# Reshaping an antibody against a bacterial acylphosphatase

The starting design is an antibody Fv, a pair of heavy and light variable domains, that sits against the helices of an acylphosphatase from Desulfovibrionaceae. Every structure here, and every gain, loss or neutral effect, is computed rather than measured.

Target: MLSYTCVVEGKVTGGNFQSWVQSTAQLLGLKGWVRNVADRKAEILLQGDAAKFTAFREHLLAEAPIVDRGEITCNTIEYDKVFDVFEIRG

Starting design: VH: QVQLVQSGAEVKKPGASVKVSCKASGYISPLDHLHWVRQAPGQGLEWMGYINLNYGRTKYNEKFKGKATMTSDTSASTAYMELSSLRSDDTAVYYCARLDPLLLDLAYWGQGTTVTVSS VL: DIVMTQSPSTLSASVGDRVTITCKASQSISNYLAWYQQKPGKAPKLLISDVSKLQSGVPSRFSGSGSGTEFTLTISSLQPDDFATYFCQQRRLFTSTFGQGTKLEIK

Antibody residues carry H: or L: for the heavy or light chain, and target residues have no prefix. Numbering is sequential along each chain.

In CDR-H1, the first heavy-chain binding loop, H:Pro30 and H:Leu31 lie on a largely nonpolar patch around Leu27. H:His33 and H:Arg57 reach the acidic Glu63, while CDR-H3 runs along the helix from Lys52 to His59. The light chain gathers L:Tyr32, L:Leu93 and L:Phe94 around Glu58.

Each round alters the current lead, the best design so far, and is judged against it.

## Round 1: asparagine in place of H:Leu31

H:Leu31 nestles among Thr24, Leu27, Leu28 and His59. What does a polar side chain of similar size do here?

Result: The replacement is predicted to be severely damaging, and the starting design stays. No reliable pose emerges, but an amide probably makes a poor partner for the target's leucines.

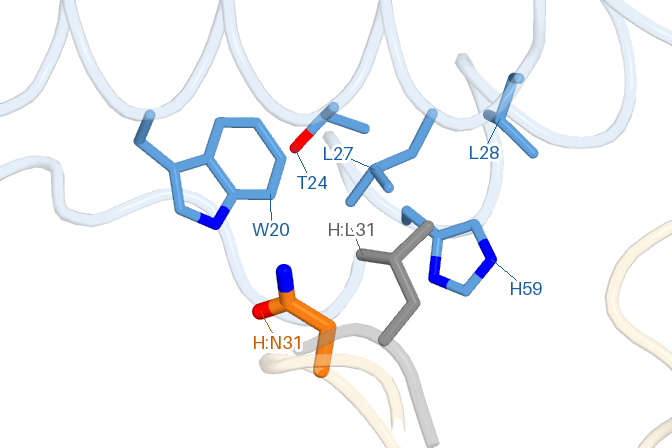
Asparagine in place of H:Leu31, overlaid on the earlier pose, with the old side chain gray, the new one orange, and target residues Trp20, Thr24, Leu27, Leu28 and His59 blue. Here and below, any dashes link polar atoms that lie close in one sampled model; only those that persist from model to model count as bonds in the text.

## Round 2: proline in place of H:Leu53

H:Leu53, in CDR-H2, has no consistent contact with the target. How does the loop take a proline?

Result: It is predicted to be tolerated, though the current lead is unchanged. Proline also stays clear of the target, which may explain the neutral effect. H:Arg57 loses its salt bridge to Glu63 but rests against it instead.

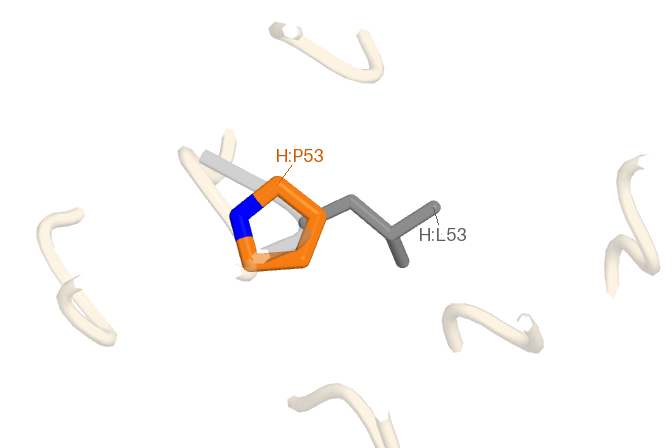
Proline in place of H:Leu53, with no target residue near enough to show.

## Round 3: aspartate in place of L:Tyr32

In CDR-L1, L:Tyr32 lies against Glu58 and hydrogen bonds to both it and the target's Arg57. What happens with a short acid?

Result: Predicted affinity is lower, so tyrosine stays. Aspartate makes no lasting contact, the pose shifts, and the salt bridge from H:Arg57 to Glu63 disappears. The side chain is probably too short, and Glu58 may repel it.

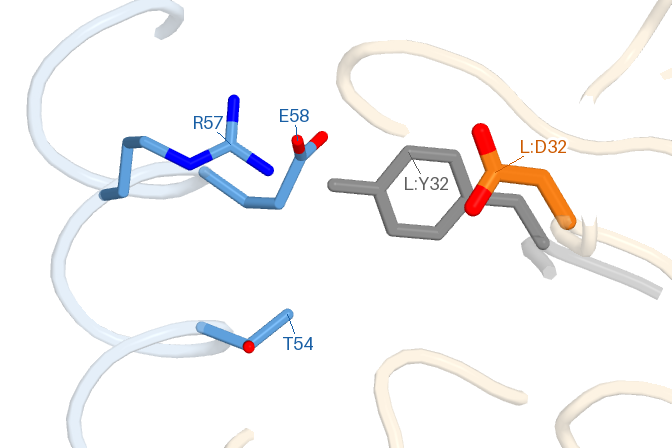
Aspartate in place of L:Tyr32, near the target's Thr54, Arg57 and Glu58.

## Round 4: glycine in place of H:Arg57

H:Arg57, in CDR-H2, forms a salt bridge with Glu63. What follows when its side chain is removed?

Result: The modelled interface deteriorates sharply, and arginine is kept. The variant has no dependable pose. Losing the charge pair is a plausible cause, and glycine may also loosen the loop.

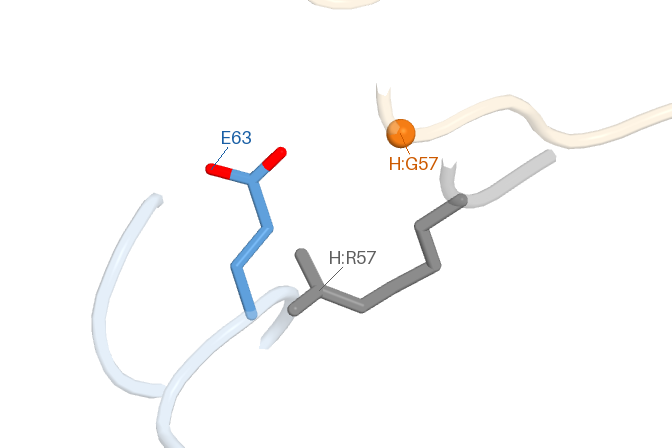
Glycine in place of H:Arg57, near Glu63.

## Round 5: tyrosine in place of H:Asn54

H:Asn54 sits in CDR-H2 without a regular partner on the target. Does an aromatic ring make a difference?

Result: The replacement is predicted to boost binding and joins the current lead. Tyrosine has no regular partner either, but H:Asn52 now leans on Glu63, and H:Arg57 hydrogen bonds to that glutamate's backbone. The benefit may be indirect, through how the loop settles.

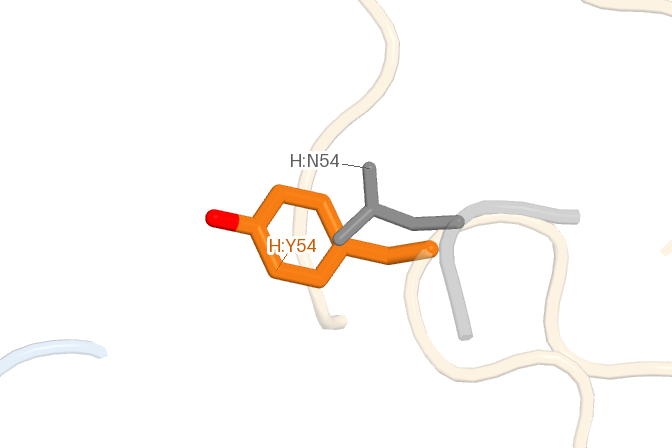
Tyrosine in place of H:Asn54, with no target residue near enough to show.

## Round 6: leucine in place of H:Pro101

The backbone of H:Pro101, in CDR-H3, hydrogen bonds to His59. How does a larger, more flexible residue fare?

Result: Predicted affinity is much lower, and proline remains. Leucine only grazes Leu28 and Ala55, and the His59 bond is gone, although L:Tyr32 gains a hydrogen bond to the target's Arg57. Proline's ring likely holds the backbone in position for His59.

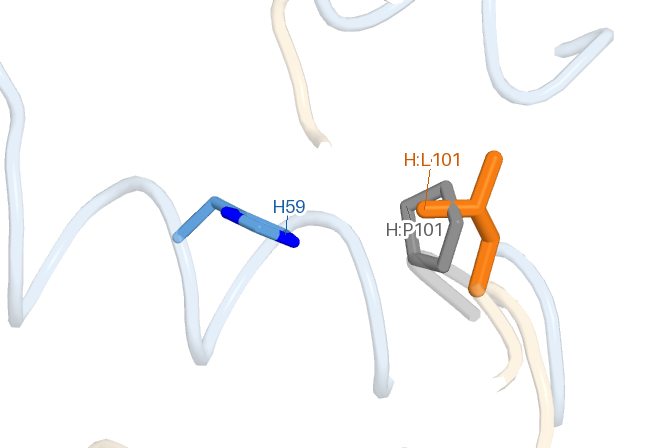
Leucine in place of H:Pro101, near His59.

## Round 7: phenylalanine in place of H:Pro30, histidine in place of H:Arg57

H:Pro30 rests on Leu27, while H:Arg57 hydrogen bonds to the backbone of Glu63. What do these replacements do together?

Result: The pair is predicted to diminish binding and is dropped. Phenylalanine spreads across Trp20, Ser23, Thr24 and Leu27, but histidine scarcely reaches Glu63. The loss at Glu63 may outweigh the wider contact, though the effects cannot be separated.

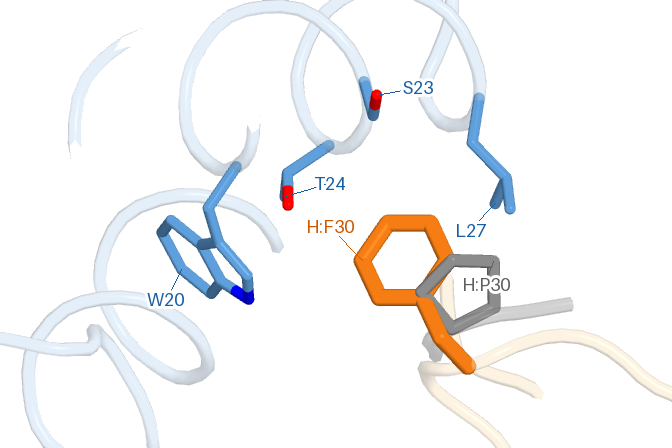
Phenylalanine in place of H:Pro30, near Trp20, Ser23, Thr24 and Leu27.

## Round 8: glycine in place of H:Ser29

In the current lead, H:Ser29 of CDR-H1 touches Leu27. Does its side chain matter?

Result: Predicted affinity is essentially unchanged, and serine stays. Glycine gives up the Leu27 contact, which suggests that this contact contributes little.

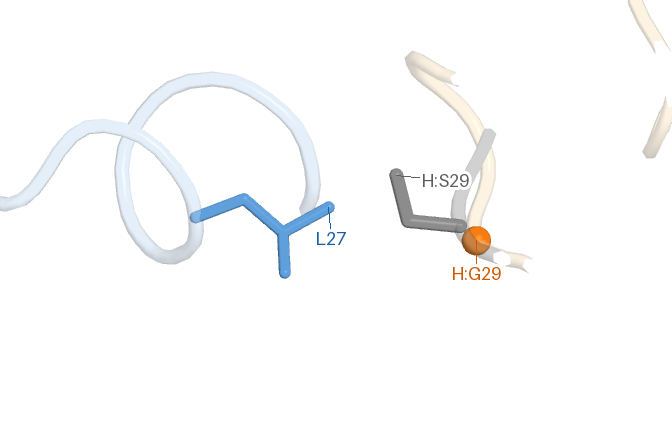
Glycine in place of H:Ser29, near Leu27.

## Round 9: histidine in place of H:Asn52, isoleucine in place of H:Tyr55

Within CDR-H2, H:Asn52 touches and hydrogen bonds to Glu63, and H:Tyr55 lies against Trp20. How does the interface respond when both change?

Result: The combination is predicted to be highly damaging and is set aside. Histidine merely brushes Glu63, isoleucine loses Trp20, and H:His33 no longer presses against Glu63. Either the lost hydrogen bond or the lost aromatic contact could be responsible, or both.

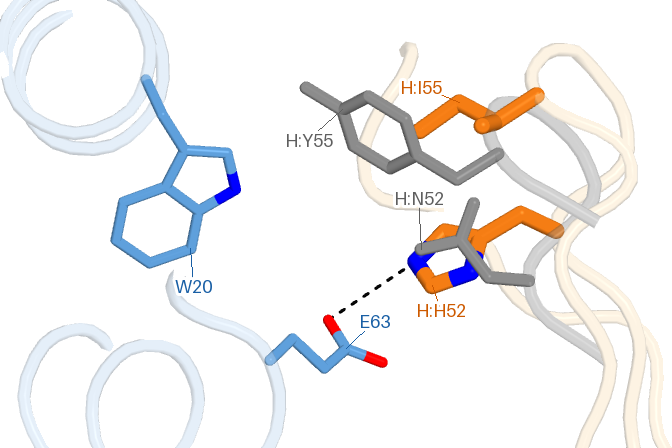
Histidine in place of H:Asn52 and isoleucine in place of H:Tyr55, near Trp20 and Glu63.

## Round 10: tryptophan in place of H:Leu102

H:Leu102, in CDR-H3, leans on Lys52. What does a much bulkier side chain bring?

Result: The modelled interface deteriorates, so leucine is retained. Tryptophan keeps Lys52 and also reaches Leu28, so the contacts alone do not explain the decline.

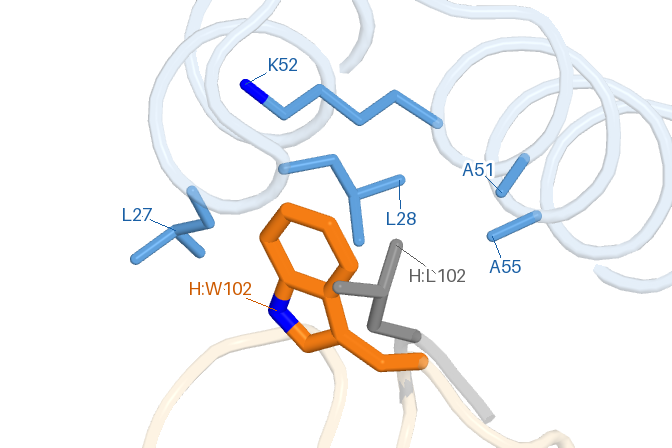
Tryptophan in place of H:Leu102, near Leu27, Leu28, Ala51, Lys52 and Ala55.

## Round 11: leucine in place of H:Tyr50

H:Tyr50, in CDR-H2, makes only glancing contact with Glu63. How does leucine compare?

Result: Predicted affinity is lower, and tyrosine stays. Leucine has no persistent target contact. Tyrosine's reach and hydroxyl may suit Glu63 better, or its ring may support neighbouring residues.

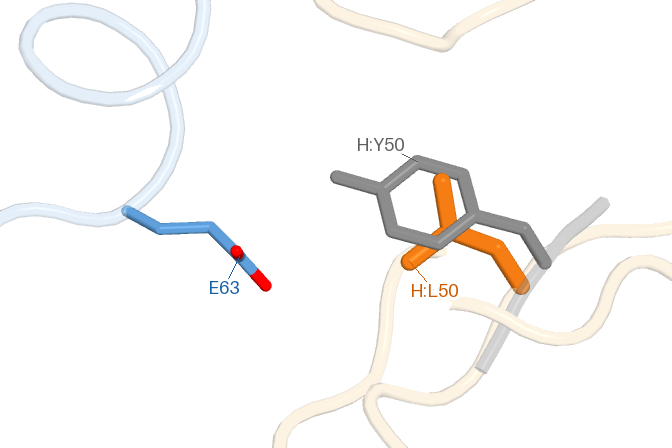
Leucine in place of H:Tyr50, near Glu63.

## Round 12: tyrosine in place of H:Leu31

H:Leu31 still sits among Thr24, Leu27, Leu28 and His59. What happens with a large aromatic residue there?

Result: It is predicted to diminish binding greatly and is not kept. Tyrosine contacts Trp20, Ser23, Thr24 and Leu27 and hydrogen bonds to Thr24, but leaves Leu28 and His59. Packing is also lost between H:Pro30 and Leu27, H:Asn52 and Glu63, and H:Tyr55 and Trp20. The ring seems too large for leucine's niche, unsettling its neighbours.

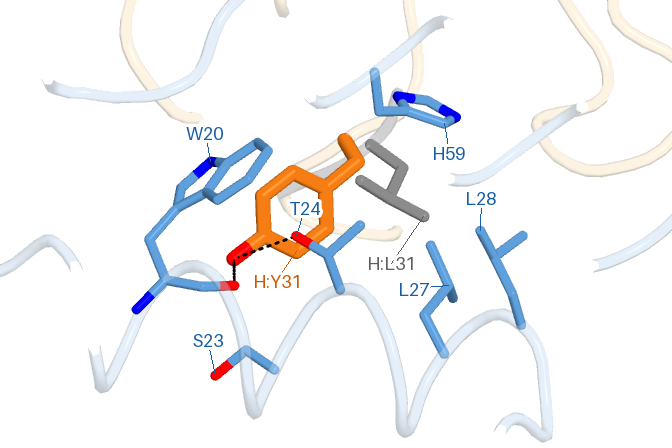
Tyrosine in place of H:Leu31, near Trp20, Ser23, Thr24, Leu27, Leu28 and His59.

## Round 13: serine in place of L:Phe94

L:Phe94, in CDR-L3, covers Glu58, His59 and Ala62. What is the effect of a small polar residue?

Result: Predicted affinity is far lower, and phenylalanine remains. No trustworthy pose is found. Serine probably cannot cover the stretch of helix that the ring buries.

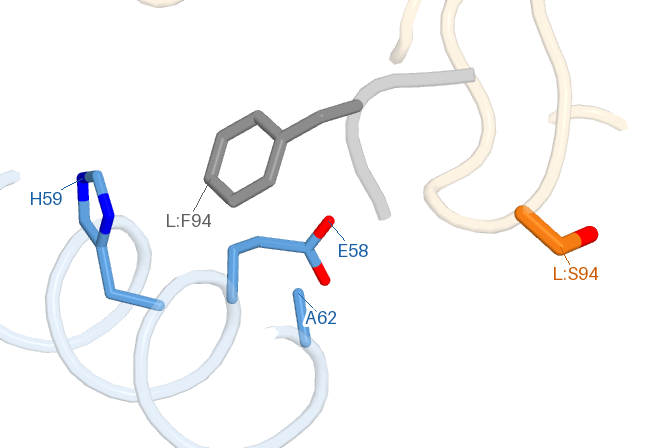
Serine in place of L:Phe94, overlaid on the earlier pose near Glu58, His59 and Ala62.

## Round 14: asparagine in place of L:Arg92

L:Arg92, also in CDR-L3, just skims Glu58. What changes with a shorter, neutral side chain?

Result: The replacement is predicted to be damaging and is dropped. Asparagine makes no stable contact. L:Arg91 gains a salt bridge to Glu58 and L:Tyr32 meets Thr54, but H:Leu31 loses Thr24 and H:Pro101 loses its bond to His59. These heavy-chain losses may outweigh the light-chain gains.

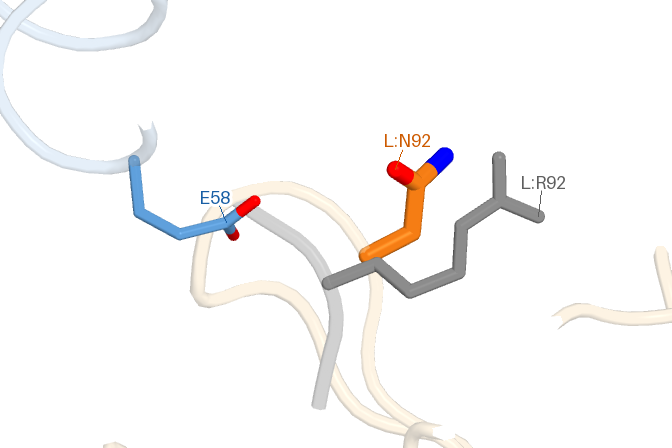
Asparagine in place of L:Arg92, near Glu58.

## Round 15: tyrosine in place of H:His33

H:His33, in CDR-H1, rests against Glu63 and hydrogen bonds to it. How does a longer aromatic side chain fare?

Result: The modelled interface improves, and tyrosine enters the current lead. It keeps both kinds of contact. H:Tyr50 now touches and hydrogen bonds to Glu63, and L:Phe94 reaches it too, while H:Asn52 lets go. Tyrosine hydroxyls are good donors to a carboxylate, so this rearranged network probably suits Glu63 better.

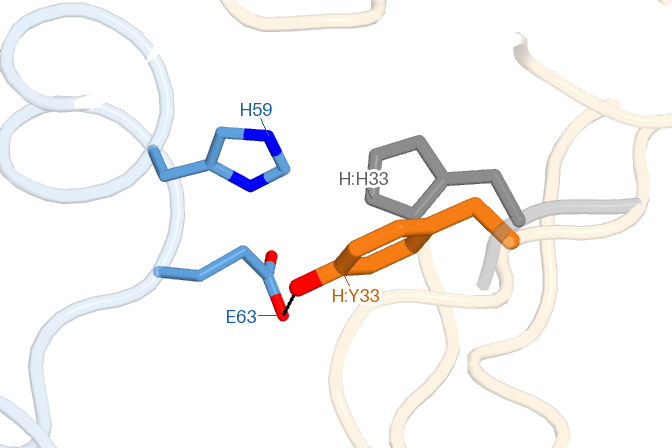
Tyrosine in place of H:His33, near His59 and Glu63.

## Round 16: asparagine in place of H:Ser29, isoleucine in place of H:Leu34

H:Ser29 touches Leu27, whereas H:Leu34 has no sustained target contact. What comes of these conservative CDR-H1 replacements?

Result: The pair is predicted to be advantageous, and both are carried forward. Asparagine still touches Leu27 and isoleucine stays off the target. The contacts do not explain the gain, and neither replacement can be credited alone.

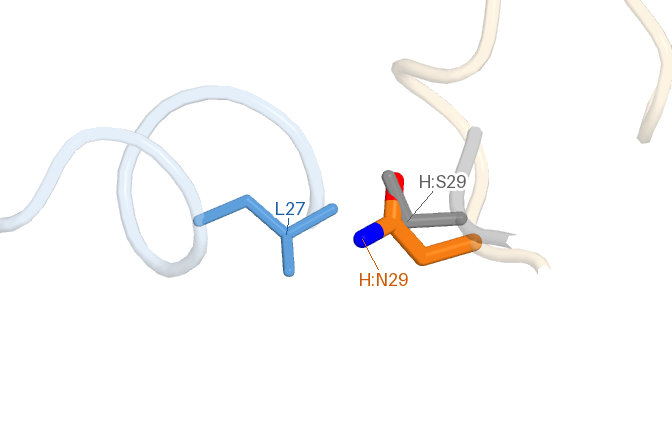
Asparagine in place of H:Ser29, near Leu27.

## Round 17: asparagine in place of both H:Leu31 and H:Tyr33

H:Leu31 contacts Thr24, Leu27, Leu28 and His59, while H:Tyr33 touches and hydrogen bonds to Glu63. What do amides at both positions do?

Result: They are predicted to diminish binding severely, and the current lead stands. No reliable pose emerges. Asparagine in place of H:Leu31 did much the same alone in round 1, so it may be sufficient, leaving the other replacement's share unknown.

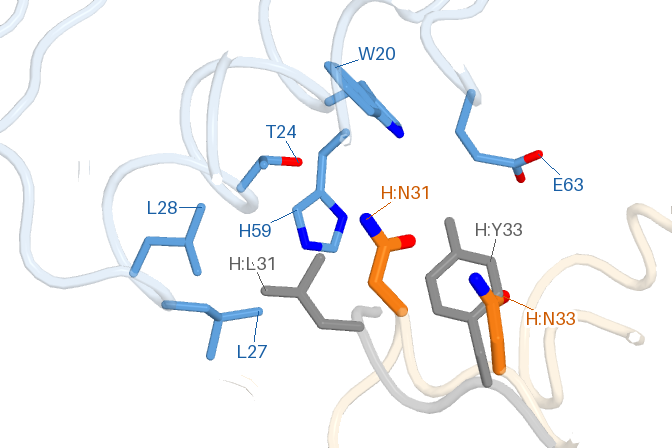
Asparagine in place of H:Leu31 and H:Tyr33, overlaid on the earlier pose near Trp20, Thr24, Leu27, Leu28, His59 and Glu63.

## The final design

The best design comes from round 16 and carries H:Asn29, H:Tyr33, H:Ile34 and H:Tyr54, with the light chain unchanged. Its predicted affinity is much higher than the starting design's, and its interface is modelled with confidence.

Final design: VH: QVQLVQSGAEVKKPGASVKVSCKASGYINPLDYIHWVRQAPGQGLEWMGYINLYYGRTKYNEKFKGKATMTSDTSASTAYMELSSLRSDDTAVYYCARLDPLLLDLAYWGQGTTVTVSS VL: DIVMTQSPSTLSASVGDRVTITCKASQSISNYLAWYQQKPGKAPKLLISDVSKLQSGVPSRFSGSGSGTEFTLTISSLQPDDFATYFCQQRRLFTSTFGQGTKLEIK

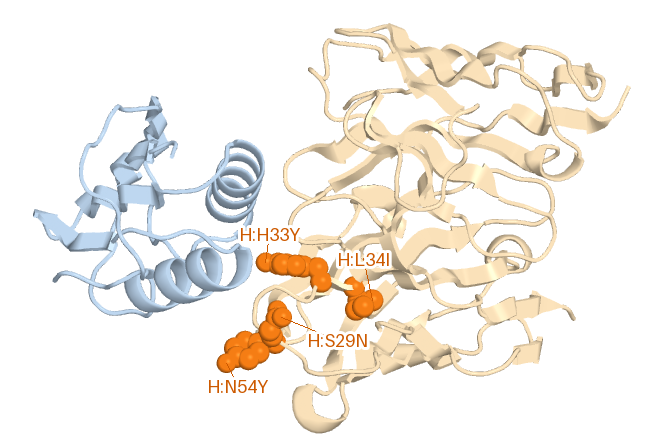
The final complex, with the target pale blue, the antibody pale orange, and side chains that differ from the start as orange spheres.

## What this target wants from a binder

The predictions favor a medium-sized hydrophobic side chain at H:Leu31, fitted among Thr24, Leu27, Leu28 and His59, and a broad nonpolar ring at L:Phe94. They also favor H:Pro101, whose backbone bonds to His59.

Around Glu63, they favor long hydrogen-bond donors and a positive charge, supplied by H:Tyr33, H:Tyr50 and H:Arg57. H:Tyr54 appears to help indirectly. H:Tyr55 offers an aromatic partner for Trp20, though its contribution is never isolated, and H:Asn29 and H:Ile34 are supported only as a pair.

The predictions argue against a small polar or bulky aromatic residue at H:Leu31, a small polar one at L:Phe94, an acid at L:Tyr32, tryptophan at H:Leu102, and shortening H:Arg57 or L:Arg92. Touching more of the target is not enough: the favored replacements preserve the hydrophobic fit while keeping Glu63 well supplied with partners.